# Nanobody designs against an antitoxin SocA-like Panacea domain-containing protein

Target sequence: MQPWYNSRKAAQIAAFFAIREGGRIAVLKAVKLIYLSERRFMNAFDSSMLRDQLVSMEHGPVNSITLNQINGLTDNKDEWSEFVTDREDHCYSIPNSGMNVDRLDELSRAEIQTLEETWTEFGHMDQWQIRDYTHDNCPEWEDPDFSSQPIPYSRVFKFLGKAEPEELEKKIVRERTLDAIFHT

Starting nanobody, numbered sequentially: QVQLQESGGGLVQPGGSLRLSCSASGSISSFDELGWYRQALGKQRELVANIVFGFLTNYIDSVKGRFTISRDNAKNMVYLQMNSLKPEDTAVYFCNAANLGLMPGDDDGNYWGQGTQVTVSS

Predicted structure:
């Protein structure tokens, strides 16, 4: 696990979209909503909620460490499993019907607002529609042909129209360093 | 479709080193996961280390700092360098190449080698 990555926070973001979908959500839809939420947060605040490693895949851009967690490819799942079930039939769920947004205590008010705005804009789409949206509307995504490839944060900031995208990327890297110090 | 063949296992004393190799019959560059798993006698197969999305490496806690996963796409090889070996590392080690299909109908290819025995004993 990357030392800056906050697994509990990431699980709560994944749980937010499962709650809004009625308790169970398709993995492809969820990972696109999470990516679009980061894109929206970066546009509004010049920062990232998870500071994840962004990747171009065949089915569009993703937060790769969060996708790895959804797929259960890590050995330390305690913080994750509090909010998100193991993947089954290309979906994941919240662990019980009593889970609601008030329980998501790793998320700031601004982050909750970003997730809610993303759900309002895209939550009506099915997994194929939202995938196609990211292909068409996230120019930072590059069709990888044969394998996935990293998306630099500066490339996202550039396509968001930011004046100094490389400086914003350096800020992300500095924030990762601070996150690693405070635990993970 | 890809066939995987492990090599480099054997008998080694505690504190010793081994390097496992996995030879693929075709390209490994397109797989979402390249990994090493192990199965001790009477136990379930467990992840040891993987490379996900071509660059993210994961290790189980018991091997961190001792084992290193790597790959050579040009030679279609995956490696596991195992240092400071302990008796509890004794297992059959399996190479894995897999795609992480996001939805029904994706190519979910999941390929395993036959395994190579590693025995750590004085």
């Amino acid at each position: 696990m990357q030392p800056w990555y906050n697994s509990r926070k990431a699980a709560q973001i994944a749980a937010f979209f499962a709650i809004r979908e009625g308790g169970r959500i398709a993995v492809l839809k969820a990972v696109k909503l999470i990516y679009l939420s980061e894109r929206r947060f970066m546009n509004a605040f010049d920062s990232s909620m998870l500071r994840d490693q962004l990747v171009s895949m065949e089915h569009g851009p993703v937060n790769s460490i969060t996708l790895n967690q959804i797929n259960g490819l890590t050995d330390n799942k305690d913080e994750w499993s509090e909010f998100v079930t193991d993947r089954e039939d290309h979906c994941y769920s919240i662990p019980n019907s009593g889970m609601n947004v008030d329980r998501l205590d790793e998320l700031s008010r601004a982050e909750i607002q970003t997730l809610e705005e993303t759900w309002t804009e895209f939550g009506h789409m099915d997994q194929w529609q939202i995938r196609d949206y990211t292909h068409d509307n996230c120019p930072e995504w590059e069709d990888p042909d044969f394998s996935s490839q990293p998306i630099p944060y500066s490339r996202v900031f550039k396509f968001l129209g930011k004046a100094e995208p490389e400086e914003l990327e350096k800020k992300i890297v500095r924030e990762r360093t601070l996150d690693a110090i405070f635990h993970t | 479709q890809v066939q995987l063949q492990e090599s480099g296992g054997g008998l080694v004393q505690p504190g010793g080193s081994l390097r496992l190799s996995c030879s693929a019959s075709g390209s490994i560059s397109s797989f979402d996961e390249l990994g090493w798993y192990r199965q001790a006698l009477g136990k379930q197969r467990e992840l040891v280390a993987n490379i996900v999305f071509g660059f993210l490496t994961n290790y189980i806690d018991s091997v961190k700092g001792r084992f290193t996963i790597s790959r050579d796409n040009a030679k279609n090889m995956v490696y596991l360098q195992m240092n400071s070996l302990k008796p509890e590392d004794t297992a059959v080690y399996f190479c894995n190449a897999a795609n992480l299909g996001l939805m029904p109908g994706d190519d979910d290819g999941n390929y395993w080698g036959q395994g190579t025995q590693v025995t750590v004993s004085s």

All structures and binding outcomes here are computed predictions, not measurements.

## Asp106→Glu

Predicted affinity is essentially unchanged by Asp106→Glu in the binder's CDR3. The longer carboxylate side chain keeps the hydrogen bond to target His59 and also packs against it, without evident benefit. The starting design remains the current lead.

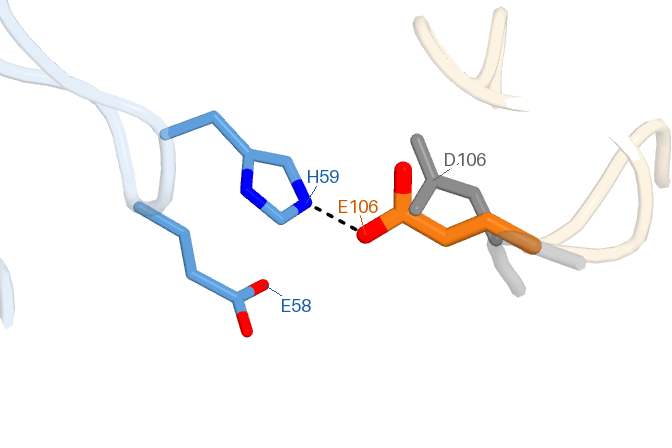
Asp106→Glu beside target Glu58 and His59, with the old side chain gray, the new one orange and target residues blue. Only one of the repeated predictions is pictured each time, with dashes for its possible hydrogen bonds; the text goes by what most predictions agree on, which may be fewer bonds.

## Asp106→Gln

With Asp106→Gln, predicted affinity decreases sharply. The complex cannot be modelled reliably, so the fate of the bond to target His59 is unknown. Glutamine is about glutamate's size but neutral, which suggests that the charge matters.

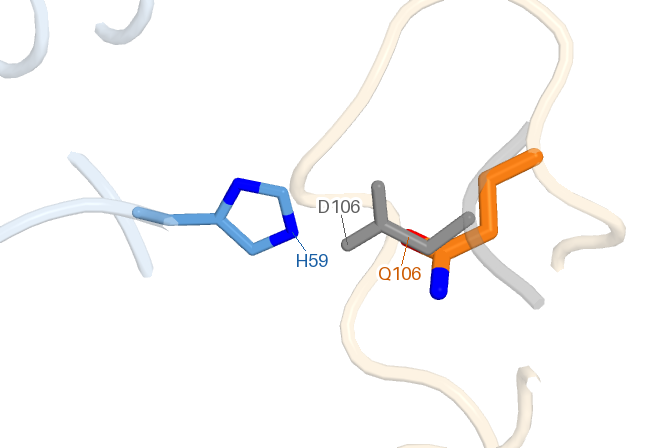
Asp106→Gln next to target His59.

## Ser30→Thr, Leu56→Ala and Tyr59→Trp

Together, Ser30→Thr in CDR1 and Leu56→Ala and Tyr59→Trp in CDR2 are computed to be unfavorable. In the current lead, Ser30 rests against target Phe146, Leu56 against target Ser64 and Ile65, and Tyr59 only grazes target Asp75. The new design has no dependable binding geometry, and the three effects cannot be separated.

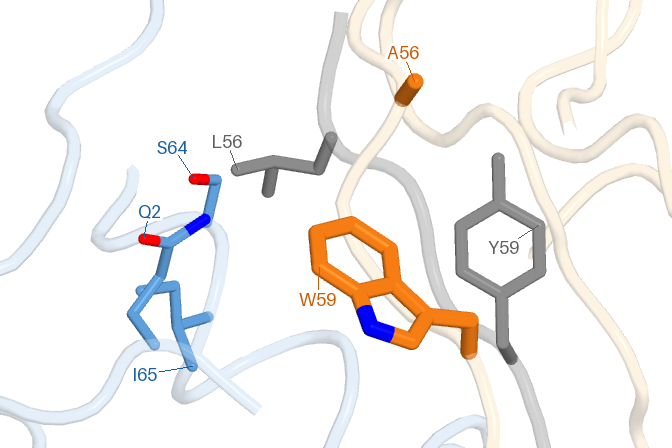
Leu56→Ala and Tyr59→Trp with target Gln2, Ser64 and Ile65.

## Asp106→Thr

Asp106→Thr decreases predicted affinity and leaves the binder's placement uncertain. Threonine can form hydrogen bonds, but its neutral hydroxyl is probably a poor substitute for a carboxylate facing target His59.

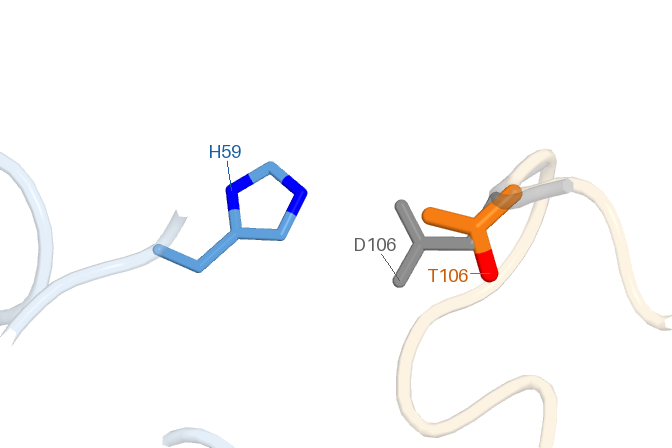
Asp106→Thr near target His59.

## Asp106→His

Asp106→His is computed to be strongly unfavorable, with no trustworthy model of the complex. Of the residues tried opposite target His59, only the acidic ones hold up, so negative charge appears more important than polarity alone.

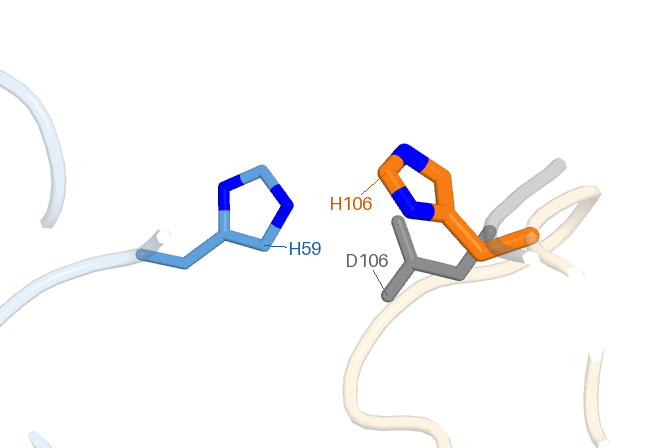
Asp106→His alongside target His59.

## Leu102→Tyr, Asp106→Thr and Asp108→His

For the CDR3 combination Leu102→Tyr, Asp106→Thr and Asp108→His, predicted affinity decreases. The replacements affect Leu102's packing on target His59 and Leu67, Asp106's hydrogen bond, and Asp108's marginal contact with target His90. The new contacts are unresolved. Asp106→Thr is already unfavorable alone, so little can be concluded about the other two.

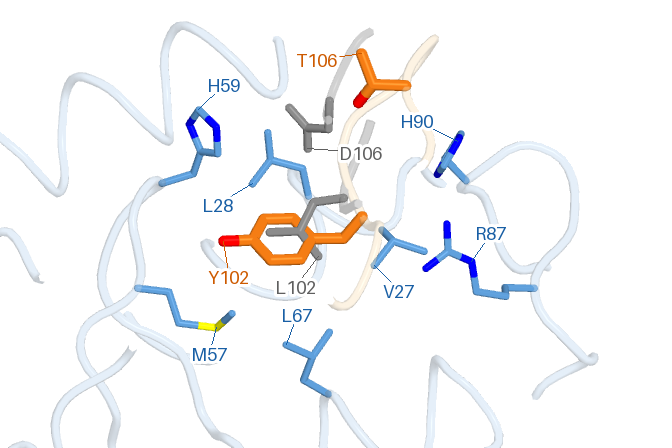
Leu102→Tyr and Asp106→Thr among target residues including His59, Leu67 and His90.

## Val52→Leu, Phe53→Ile and Met103→Leu

Predicted affinity increases when Val52→Leu and Phe53→Ile in CDR2 are combined with Met103→Leu in CDR3. Leu52 keeps valine's contact with target Leu73 and also reaches Asn68. Ile53 still packs on target Met57 and Leu67 but gives up Ser64, and its backbone hydrogen bond moves from target Ser148 to Asn68. Leu103 retains target Leu28, His59 and Trp128 and adds Gln127.

Elsewhere, binder Ser29 gains packing on target Phe146 and backbone hydrogen bonding with Ser147. Binder Phe55 leaves target Gln53 and Val55, and binder Asp61 no longer sits near the like-charged target Asp75. Branched aliphatic side chains may fit these largely hydrophobic patches better, though no single replacement can be credited. All three carry forward in the new lead.

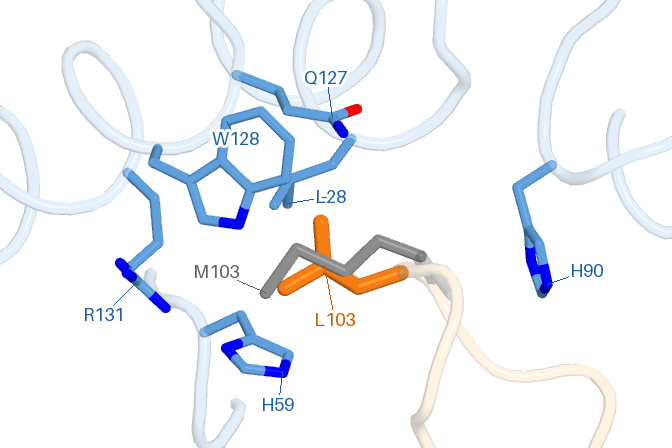
Met103→Leu among target residues including Leu28, His59, Gln127 and Trp128.

## Leu102→Phe

Leu102→Phe is computed to be unfavorable. In the current lead, this CDR3 leucine touches target Leu28, His59 and Leu67. The ring adds target Val27 and Val31 but loses His59, while binder Ser29 loses its bonding to target Ser147 and binder Asn73 its contact with target Phe146. The extra bulk may shift the whole nanobody, offsetting the added hydrophobic contact.

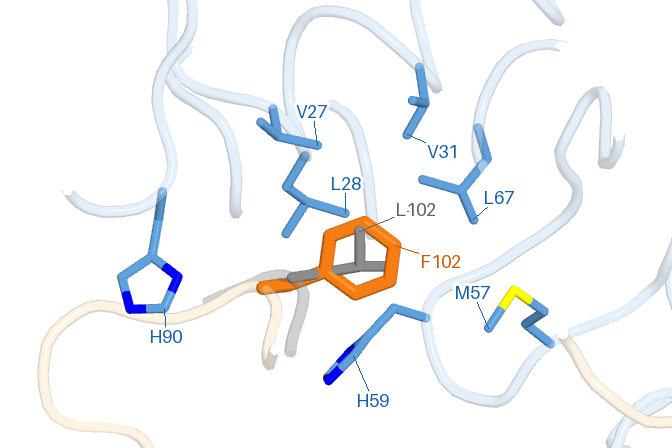
Leu102→Phe with target Val27, Leu28, Val31, His59 and Leu67.

## Leu56→Ala

On its own, Leu56→Ala causes a large decrease in predicted affinity. This CDR2 leucine lies against target Gln2 and Ile65 in the current lead, and the alanine design finds no well-defined position. A methyl group is probably too short to supply that packing.

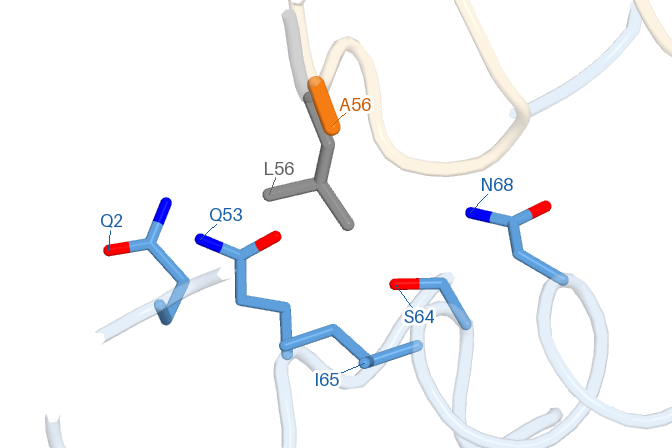
Leu56→Ala near target Gln2, Ser64 and Ile65.

## Ile53→Leu, Leu100→Ala and Leu102→Ile

The set Ile53→Leu, Leu100→Ala and Leu102→Ile is computed to be highly unfavorable. In the current lead, Ile53 packs on target Met57 and Leu67, Leu100 on target Asn71 and Arg87, and Leu102 on target Leu28, His59 and Leu67. Trimming one side chain and moving the branch point in two others could disturb any of these fits, but the model is too uncertain to say which.

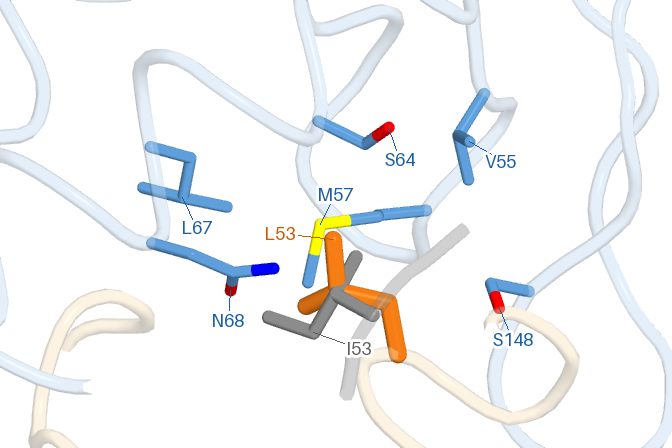
Ile53→Leu with target residues including Met57, Leu67 and Asn68.

## Phe55→Asn

Phe55→Asn in CDR2 increases predicted affinity. Phenylalanine packs on target Gln149 and Pro150, whereas asparagine has no persistent partner. Binder Ser29 also trades its packing on target Phe146 and its bonds with Ser147 for a hydrogen bond to the Phe146 backbone. These contacts do not readily explain the gain, although a small polar residue may suit an exposed loop position. This design becomes the current lead.

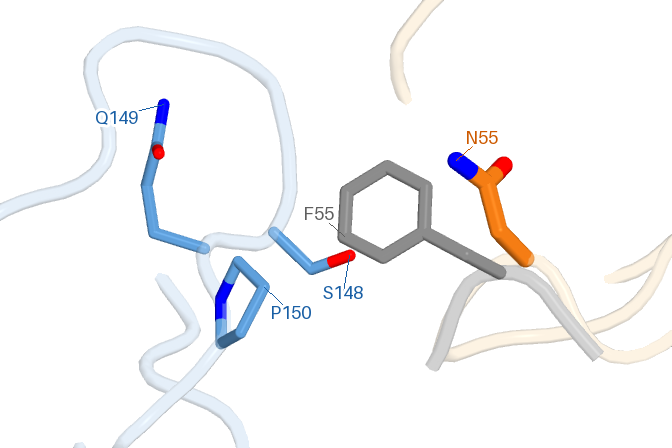
Phe55→Asn beside target Ser148, Gln149 and Pro150.

## Ile53→Leu

Tried alone, Ile53→Leu decreases predicted affinity. Leucine keeps the packing on target Met57 and Leu67 and the backbone bond to Asn68, and adds target Val55 and Ser64. Binder Leu102 also regains target Leu67. The added contacts do not account for the decrease; isoleucine's shape may simply suit this part of CDR2 better.

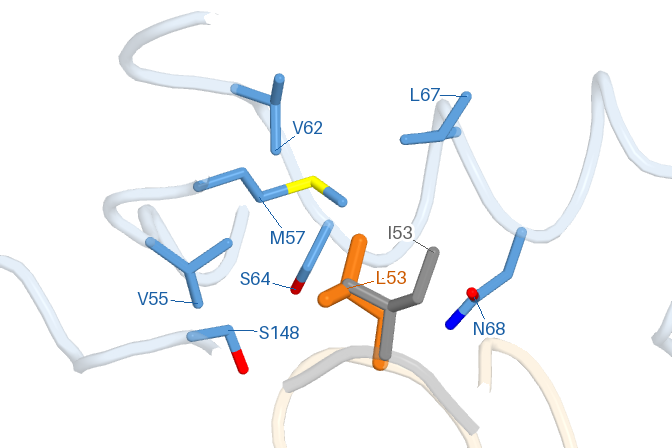
Ile53→Leu among target Val55, Met57, Ser64, Leu67 and Asn68.

## Leu102→His

Predicted affinity decreases steeply with Leu102→His. Leucine sits against target Leu28 and His59, while the histidine design cannot be placed with confidence. Since phenylalanine also fares poorly, a flat ring seems ill suited here, and a polar one more so.

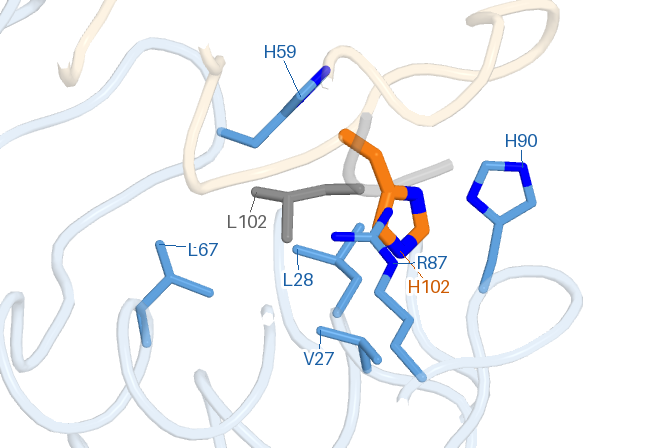
Leu102→His near target Val27, Leu28, His59 and Leu67.

## Leu52→Ser, Gly54→Ile and Pro104→Trp

Combining Leu52→Ser and Gly54→Ile in CDR2 with Pro104→Trp in CDR3 is computed to be very unfavorable. Serine removes the hydrophobic side chain resting on target Asn68 and Leu73. Isoleucine adds bulk where glycine skims target Gln53, Val55, Ser64 and Ser148, and tryptophan replaces the compact proline on target His90. Without a reliable structure, lost packing and crowding are both plausible causes.

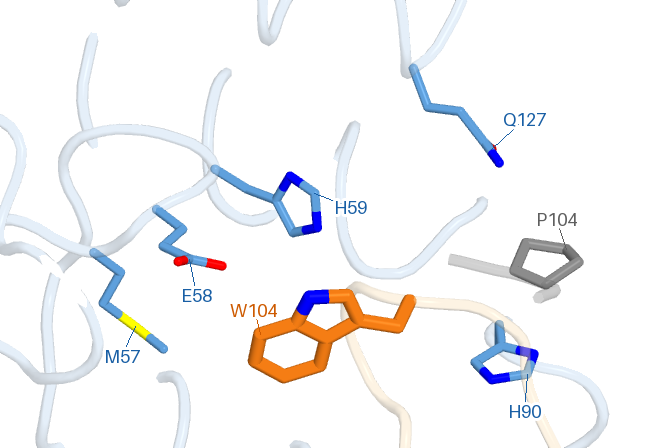
Pro104→Trp laid onto the earlier design's pose, near target His59, His90 and Gln127.

## Asp32→Gly, Leu52→Glu and Gly101→Leu

A large decrease in predicted affinity follows Asp32→Gly, Leu52→Glu and Gly101→Leu. Asp32 in CDR1 only brushes target Asn71 and Leu73. Glu52 would put a charge beside target Leu73, and Leu101 could strain the stretch of CDR3 whose backbone bonds to target Arg87. The binding mode is unresolved, so neither idea can be confirmed.

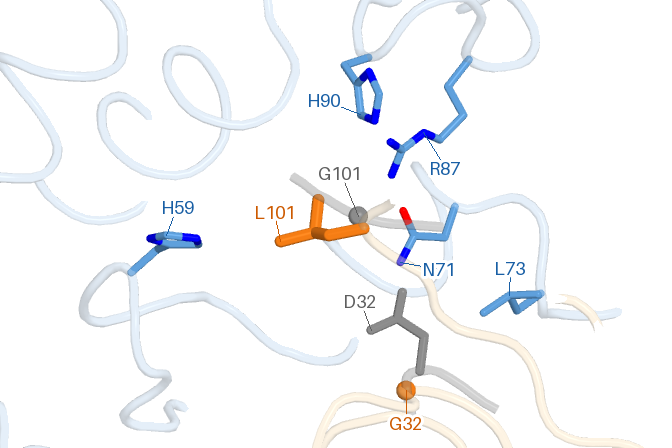
Gly101→Leu and Asp32→Gly laid onto the earlier design's pose, with target Asn71, Leu73, Arg87 and His90.

## Asn58→Gln

Asn58→Gln in CDR2 is computed to be favorable. Asparagine scarcely reaches target Met1, whereas glutamine hydrogen-bonds to the backbone of target Leu73 and packs on Thr74. The extra methylene probably brings the amide within reach of that loop. Binder Leu102 regains target Leu67, while binder Leu56 and Leu100 lose target Gln53 and Leu73, respectively. The replacement joins the current lead.

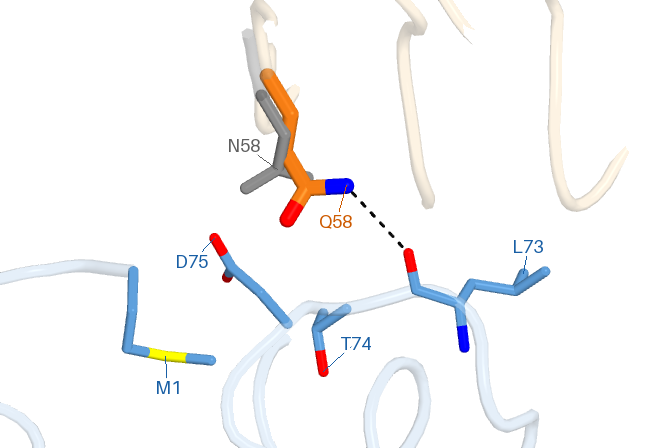
Asn58→Gln with target Met1, Leu73, Thr74 and Asp75.

## Pro104→Ile

With Pro104→Ile, predicted affinity decreases greatly. Isoleucine still packs on target His90, and a backbone hydrogen bond to that histidine passes from binder Leu100 to Gly101. Such small contact changes do not explain the size of the loss. Proline's rigid ring may be holding CDR3 in shape.

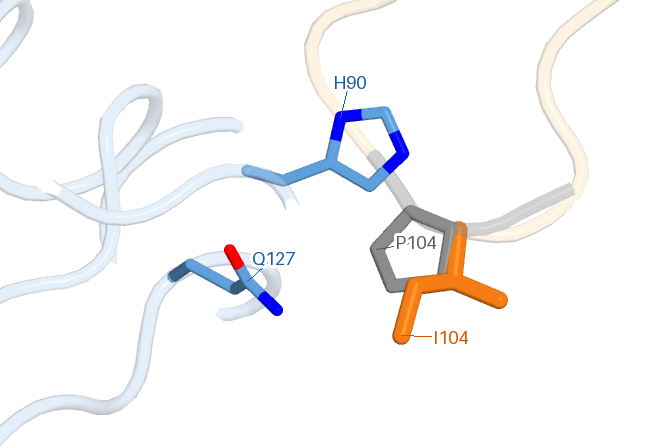
Pro104→Ile beside target His90 and Gln127.

## The final design

The best design carries Val52→Leu, Phe53→Ile, Phe55→Asn, Asn58→Gln and Met103→Leu. Its interface is modelled with confidence, and its predicted affinity is far above that of the start.

Final sequence: QVQLQESGGGLVQPGGSLRLSCSASGSISSFDELGWYRQALGKQRELVANILIGNLTQYIDSVKGRFTISRDNAKNMVYLQMNSLKPEDTAVYFCNAANLGLLPGDDDGNYWGQGTQVTVSS

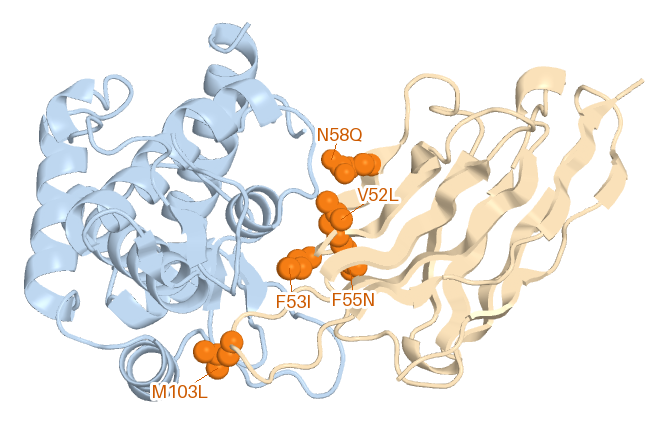
The whole final complex, with the target pale blue, the binder pale orange and side chains that differ from the start as orange spheres.

## What this target wants from a binder

In CDR3, the predictions favor Leu102 against target Leu28, His59 and Leu67, a rigid Pro104 on target His90, and Asp or Glu at 106 facing target His59. Leu103 reaches target Gln127 and Trp128, while the backbone of Leu100 and Gly101 anchors the loop to target Arg87.

In CDR2, they favor aliphatic side chains: Leu52 on target Asn68 and Leu73, Ile53 on target Met57 and Leu67, and a full-sized Leu56 by target Gln2. The preferences for Leu52 and Leu103 rest only on combined replacements. Polar amides suit two other positions, with Asn55 needing no steady contact and Gln58 reaching the backbone of target Leu73.

The predictions argue against rings at binder position 102, a non-acidic residue at 106, alanine at 56, leucine at 53 and isoleucine in place of Pro104. Extra contacts alone do not guarantee a predicted gain.